# Fitting a helical minibinder to a DUF7689 domain

A binding site that mixes nonpolar side chains with exposed backbone and acidic groups poses a double problem: a binder must bury the former without depriving the latter of polar partners. Such a site, on a bacterial DUF7689 domain-containing protein, was the target of a 70-residue minibinder. All structures and binding effects described here were predicted by computation, not measured in a laboratory.

Target sequence: MKDRFEKEVVSILPESIKIVELPPGEKHQYNCFAYALDLHDDIEPFKDGFVYSSFVKYLLDKNELEKISEMPQKGDIVLYWNGNDLKHAGKVIDGDIVISKWSGGPLLEHSLLHVPVEYGDRIEYYRILSVSKIKQTLEQHKELNQP

Starting binder: MKNLTKEERRKFAHVLEGVLIALETPDLQEAIDKVKAVAERHRKSPYYDEEHMKRLERLIKILEREKAAQ

The two are predicted to dock like this:
């Protein structure tokens, strides 16, 4: 029933936006930042809740993600900024094609700017240096992961 | 694979907003009310497009059916 509803809602979108994966059950939900940081694949990815933009900004401030100035590669993180607000994230799969989690909904494949306007149009690319380090940082500094 | 221009993105802006609301709003009546507001903003917009209005209206019907079935 939920899968049918999600598919019907997504069918409203342009045909170029494709479902990669339907959302998991509520207990196993993840958001765009958790997906982009490869934290959704951990044994307990949501033990401490969703990954919020405040934590991502902390990682950027501490240079725990490598900024990519040109030519992103498959698997690189794309961040979407609306002014100073970090609004969305995804993963590059091919050129300007991105996979990203839209809220608590499905994982979608779409072109870079084929996203809601509120996500902004200022794009930055980053590369994960160490997923285990990011997880360690999150566990040690849970207070940094706030809405 | 096709990249969208800023103008092409604006064409679908209200449709994308409506879909995001439907995906992120767990209370179906709240989602319905918000998507109807998006449809009204689209109707009054200089970027009005009849096909996009039909997509928003279909989205509202999907939400109403889901609410009725709960």
């Amino acid at each position: 029933m939920k899968d049918r509803f999600e598919k019907e809602v997504v069918s409203i979108l342009p045909e170029s936006i494709k479902i990669v994966e339907l959302p998991p059950g509520e207990k196993h939900q993840y958001n765009c930042f958790a997906y982009a940081l490869d934290l959704h694949d951990d044994i307990e990815p949501f033990k401490d809740g969703f990954v919020y933009s405040s934590f991502v900004k902390y990682l950027l401030d501490k240079n725990e993600l490598e900024k990519i100035s040109e030519m992103p590669q498959k698997g690189d993180i794309v961040l979407y900024w609306n002014g100073n607000d970090l609004k969305h994230a995804g993963k590059v799969i091919d050129g300007d094609i991105v996979i990203s989690k839209w809220s608590g909904g499905p994982l979608l494949e779409h072109s870079l700017l084929h996203v809601p306007v509120e996500y902004g149009d200022r794009i930055e690319y980053y590369r994960i240096l160490s997923v285990s380090k990011i997880k360690q940082t999150l566990e040690q500094h849970k207070e940094l992961n706030q809405p | 694979m096709k990249n969208l221009t800023k103008e092409e993105r604006r064409k679908f802006a209200h449709v994308l907003e409506g879909v995001l609301i439907a995906l992120e709003t767990p209370d179906l009546q709240e989602a319905i009310d918000k998507v109807k507001a998006v449809a009204e903003r689209h109707r009054k917009s200089p970027y009005y497009d009849e096909e996009h209005m039909k997509r928003l209206e279909r989205l509202i019907k999907i939400l109403e059916r889901e609410k009725a079935a709960q």

Binder helix 1 lay across the target's Val9, Ile12, Trp102 and the stretch from Leu113 to Asp121, while helix 3 met target Phe5 through Leu13. Every mutation was in the binder, and each mutant was compared with the parent, the best design at that point.

## Isoleucine 62 to valine

Ile62, in helix 3, packed against target Phe5, Glu8 and Ile12. Predicted binding was unchanged with valine, and the parent was kept. Val62 lost Ile12 but held the other contacts, suggesting that the extra reach was dispensable.

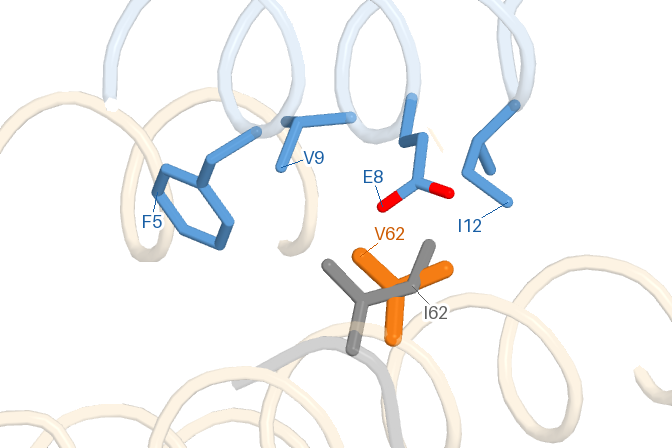
Isoleucine 62 to valine beside target Phe5, Glu8, Val9 and Ile12, with the old side chain gray, the new one orange and the target blue. The close-ups each come from a single predicted structure, whose polar contacts are dashed; the description keeps to bonds found in a majority of the models.

## Leucine 20 to valine

Leu20, in helix 1, rested on target Pro116, Glu118 and Tyr119. The mutation was computed to be neutral and was not retained. Val20 touched target Trp102 instead, and new contacts from binder Met1 may have offset losses at binder Val15 and Leu16.

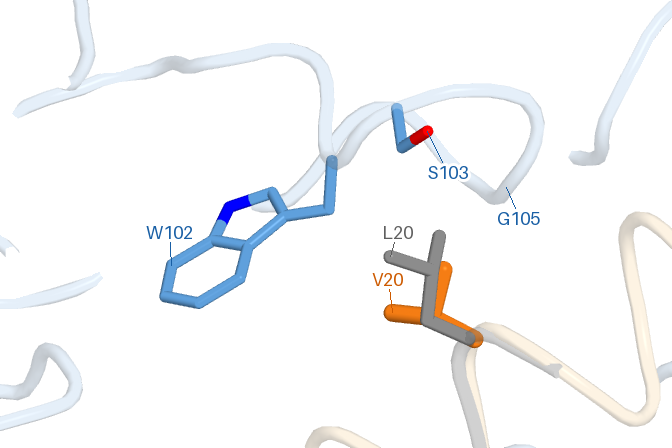
Leucine 20 to valine near target Trp102, Ser103 and Gly105, with the old binder overlaid on the new pose.

## Arginine 58 to valine

Arg58, in helix 3, leaned on target Ile12. The mutant matched the parent in silico without replacing it. Valine made the same contact, which probably needed only a hydrocarbon surface.

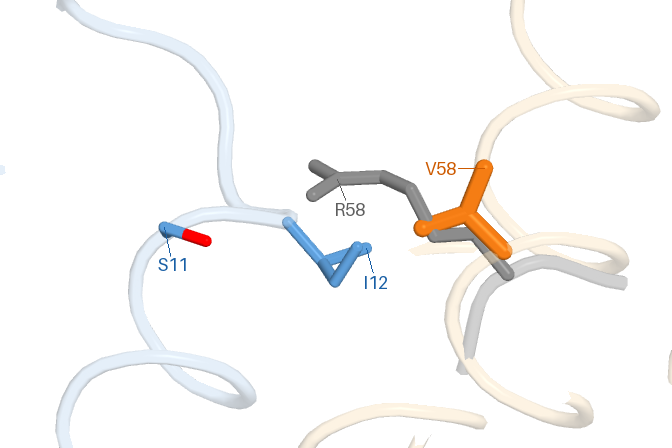
Arginine 58 to valine beside target Ser11 and Ile12.

## Leucine 4 to aspartate, arginine 55 to tyrosine, leucine 59 to isoleucine

Leu4, in helix 1, touched target His114. In helix 3, Arg55 hydrogen-bonded to the backbone of target Ile12 and Leu13, and Leu59 covered Val9 and Ile12. The combination was predicted to weaken binding greatly and was discarded. Asp4 had no steady partner, and Tyr55 and Ile59 touched only Ile12. Lost hydrogen bonds and thinner packing could both have contributed.

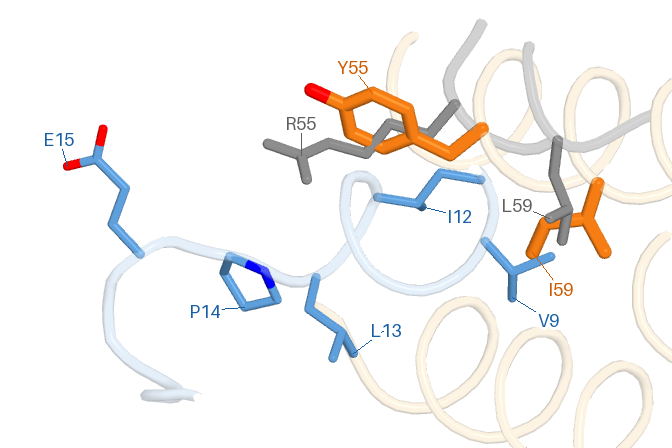
Arginine 55 to tyrosine and leucine 59 to isoleucine near target Val9, Ile12 and Leu13.

## Lysine 2 to proline

Lys2, at the start of helix 1, grazed target Ser111. Proline left predicted binding as it was, so the parent stood. Pro2 only brushed target Asp96, consistent with a peripheral position.

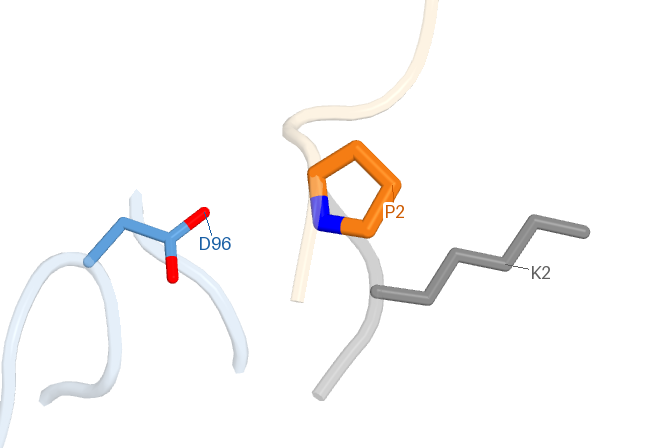
Lysine 2 to proline near target Asp96.

## Asparagine 3 to histidine

Neighboring Asn3 hydrogen-bonded to target Asp96. This mutant performed like the parent in silico and was set aside. His3 scarcely reached Asp96, so that bond apparently contributed little.

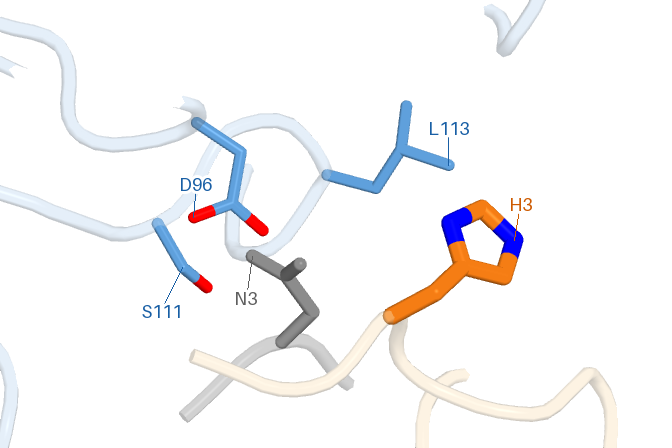
Asparagine 3 to histidine near target Asp96, Ser111 and Leu113.

## Glutamate 24 to phenylalanine

Glu24, in helix 1, sat near the like charge of target Glu118. The mutation was computed to be unfavorable and was dropped. Phe24 lay on target Ser103 through Gly105, but binder Leu16 lost target His114 and Val115, and Leu20 lost Pro116. That disturbance may have outweighed any relief from repulsion.

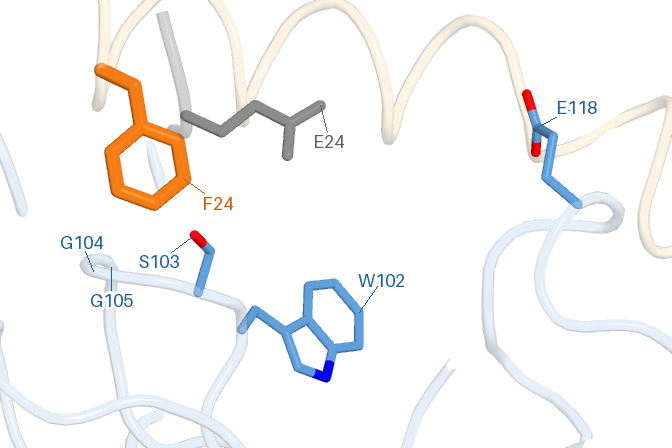
Glutamate 24 to phenylalanine near target Ser103, Gly104, Gly105 and Glu118.

## Leucine 63 to glutamate

Leu63, in helix 3, packed against target Phe5. Predicted binding was reduced, and leucine stayed. Glu63 left Phe5 and barely reached target Met1, probably because a carboxylate is a poor cover for a nonpolar ring.

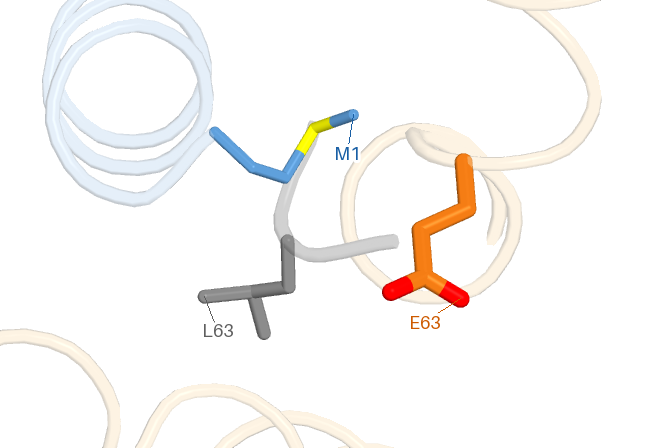
Leucine 63 to glutamate near target Met1, with the old binder overlaid on the new pose.

## Alanine 13 to glutamate

Ala13, in helix 1, lightly touched target Val117. With no computed difference in binding, the parent was kept. Glu13 remained equally marginal, presumably leaving its charge in water.

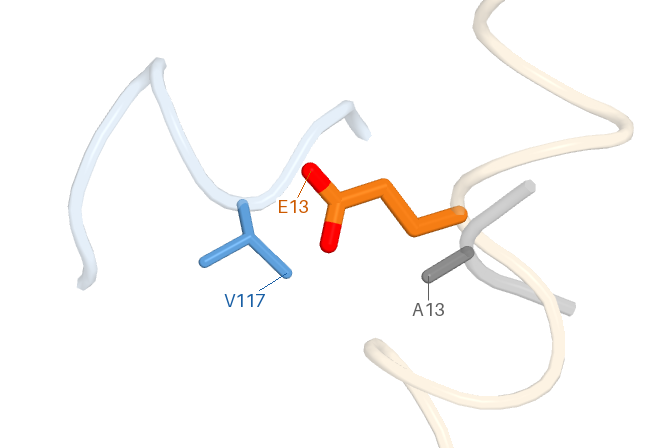
Alanine 13 to glutamate near target Val117.

## Lysine 67 to leucine

Lys67, in helix 3, had no steady target contact. The mutant outperformed the parent in silico and replaced it. Leu67 also stayed clear of the target, although binder Arg9 gained a salt bridge to target Asp121. The local contacts did not explain the gain.

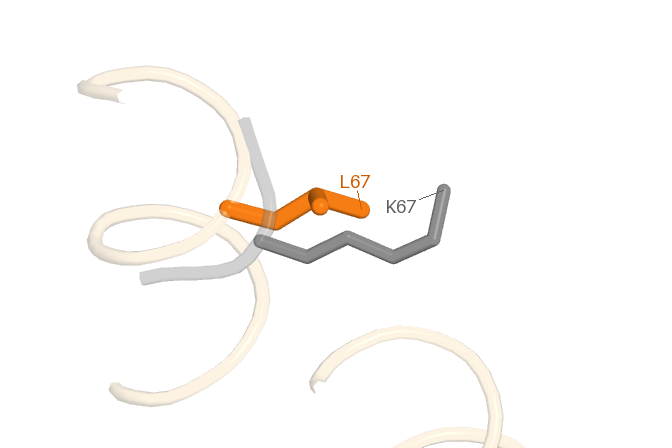
Lysine 67 to leucine, with no target residue close enough to draw.

## Isoleucine 62 to leucine

Ile62 still touched target Phe5, Glu8 and Ile12. Leucine was predicted to weaken binding and was not adopted. It lost Phe5, which the tolerated valine had kept, suggesting that a beta-branched side chain was better placed to meet that ring.

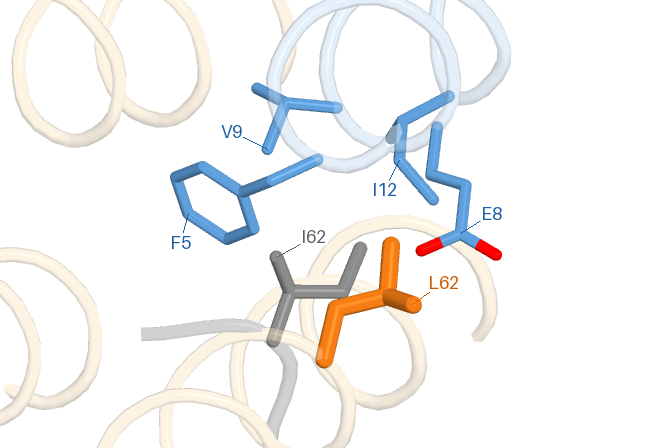
Isoleucine 62 to leucine beside target Phe5, Glu8, Val9 and Ile12.

## Arginine 9 to methionine

Arg9, in helix 1, hydrogen-bonded to the backbone of target Leu113 and paired with Asp121. Predicted binding held steady, and the parent remained. Met9 simply packed on Leu113, while binder Lys6 took over the salt bridge, perhaps compensating.

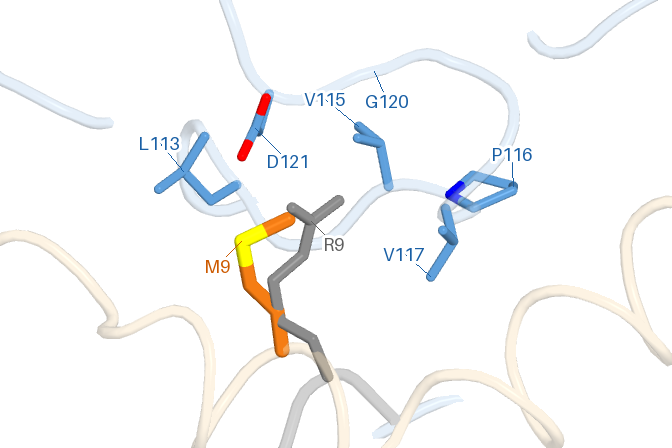
Arginine 9 to methionine near target Leu113, Val115, Pro116 and Asp121.

## Leucine 16 to phenylalanine, alanine 22 to leucine, leucine 63 to tyrosine

In helix 1, Leu16 nestled among target Leu13, Trp102, Val115 and Pro116, and Ala22 touched Val9. Leu63 covered target Phe5. The mutant badly underperformed in silico and was discarded. Each larger residue kept its partners, and Phe16 added target Ile17 and His114, but binder Leu23 lost Val9 and the Arg9 salt bridge disappeared. Crowding was plausible, though no single mutation could be blamed.

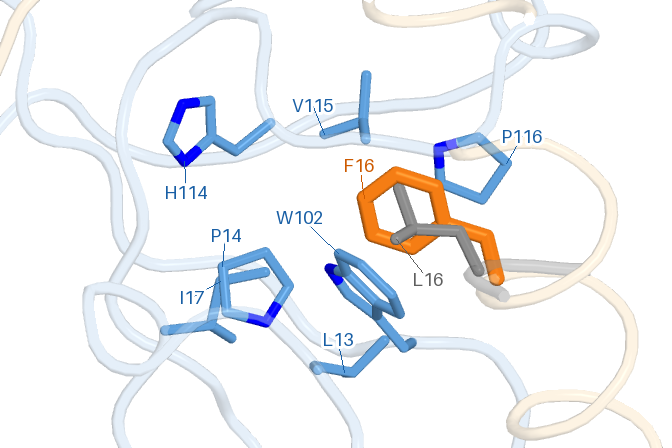
Leucine 16 to phenylalanine among target Leu13, Ile17, Trp102, His114, Val115 and Pro116.

## Leucine 23 to phenylalanine

Leu23, in helix 1, touched target Val9 and Pro106. The mutation was predicted to strengthen binding and was carried forward. Phe23 kept both partners and added target Gly105, although binder Ala22 lost Val9. A flat ring probably suited the backbone left exposed by glycine.

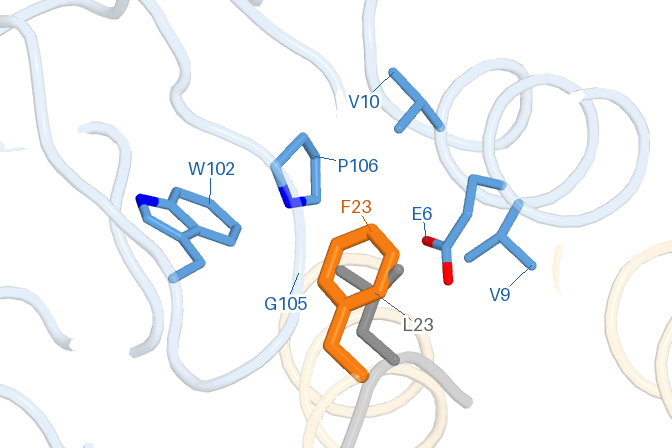
Leucine 23 to phenylalanine near target Val9, Trp102, Gly105 and Pro106.

## Glutamate 24 to arginine, arginine 58 to glutamine, leucine 59 to lysine

Glu24 lay near target Glu118, Arg58 touched Ile12, and Leu59 covered Val9 and Ile12. Together the mutations were computed to be highly unfavorable and were dropped. No reliable binding arrangement emerged, so new contacts could not be assigned. Placing lysine's charge on a nonpolar patch was one possible cause.

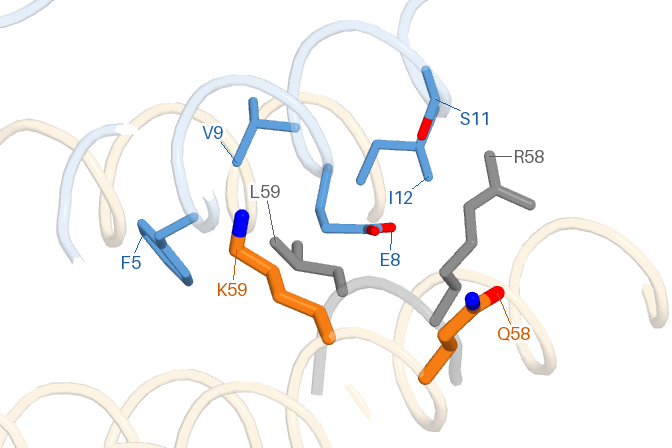
Leucine 59 to lysine and arginine 58 to glutamine near target Val9 and Ile12, among other residues.

## Arginine 9 to tyrosine, arginine 10 to glycine, leucine 16 to valine

In helix 1, Arg9 engaged target Leu113 and Asp121, Arg10 grazed Val117, and Leu16 packed on His114 through Pro116. Predicted binding was sharply reduced, so the parent stayed. Tyr9 hydrogen-bonded to the backbone of target Val115, Gly10 made no steady contact, and Val16 touched only Trp102 and Pro116. Altered packing or a glycine-loosened helix might have been responsible, but neither was isolated.

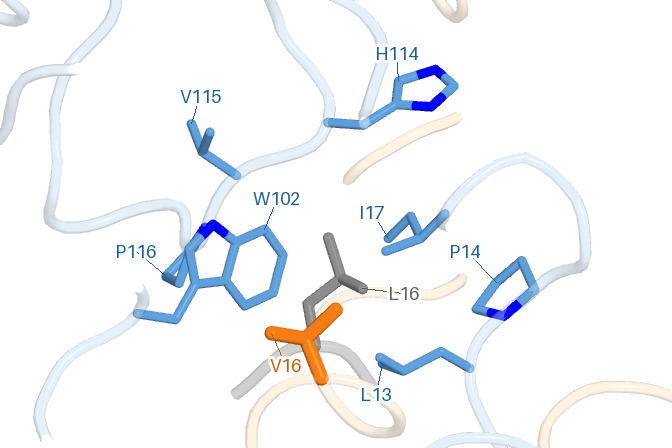
Leucine 16 to valine near target Trp102, His114, Val115 and Pro116.

## Glutamate 50 to proline

Glu50, in helix 3, made no lasting target contact. Proline was computed to be neutral and was not kept. It too stayed off the interface, which probably explained the tolerance.

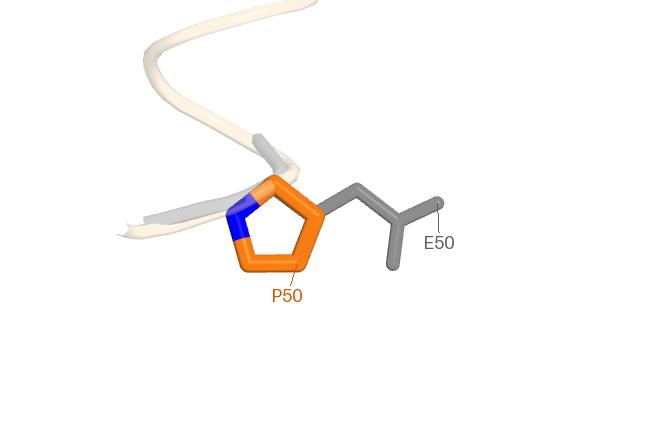
Glutamate 50 to proline, with no target residue close enough to draw.

## Phenylalanine 12 to aspartate, histidine 14 to serine, valine 19 to glycine

In helix 1, Phe12 rested on target Pro14, His14 had no steady partner, and Val19 touched target Val9, Ile12 and Leu13. Predicted binding was improved, and this mutant became the parent. Asp12 kept Pro14 and hydrogen-bonded to target His114, Ser14 stayed clear, and Gly19 barely touched Val9 and Leu13. Binder Arg9 gained backbone hydrogen bonds to target Val115 and Pro116. Smaller side chains may have let the helix settle closer, but the credit could not be divided.

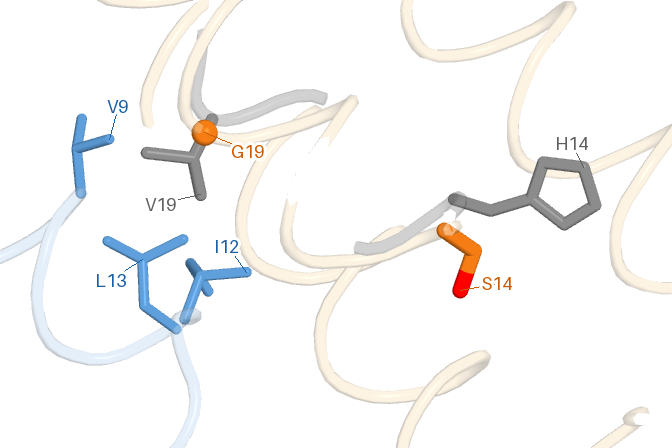
Valine 19 to glycine and histidine 14 to serine, with target Val9, Ile12 and Leu13.

## The resulting design

The best design carried Asp12, Ser14, Gly19, Phe23 and Leu67. It far outperformed the starting binder in silico, with a confidently predicted interface.

Final binder: MKNLTKEERRKDASVLEGGLIAFETPDLQEAIDKVKAVAERHRKSPYYDEEHMKRLERLIKILERELAAQ

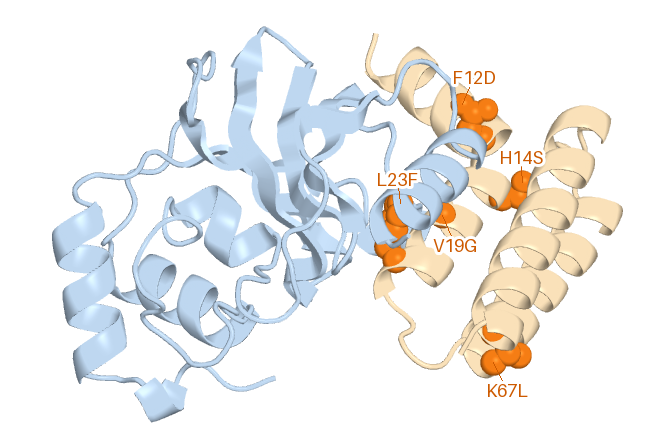
The final complex, with the target pale blue, the binder pale orange and side chains differing from the start as orange spheres.

## What the target wants from a binder

The predictions favored a nonpolar center. Binder Leu16 and Leu20 covered the target surface around Pro116, and an aromatic residue at 23 suited Gly105 and Pro106. On helix 3, Leu59 covered target Val9 and Ile12, while Phe5 was best served by a beta-branched residue at 62 and leucine at 63.

Polar contacts framed this center. Binder Arg9 and Arg55 bonded to target backbone, Lys6 paired with target Asp121, and Asp12 with His114, although methionine could replace Arg9. Asp12, Ser14 and Gly19 were supported only as a set, and Leu67 helped for unclear reasons.

The predictions disfavored glutamate at 63, leucine at 62 and phenylalanine at 24. Resizing Leu16 or replacing Leu59 also warranted caution, though those mutations were tested only in combination. A new contact was seldom enough in itself, and was best judged alongside what the rest of the interface gave up.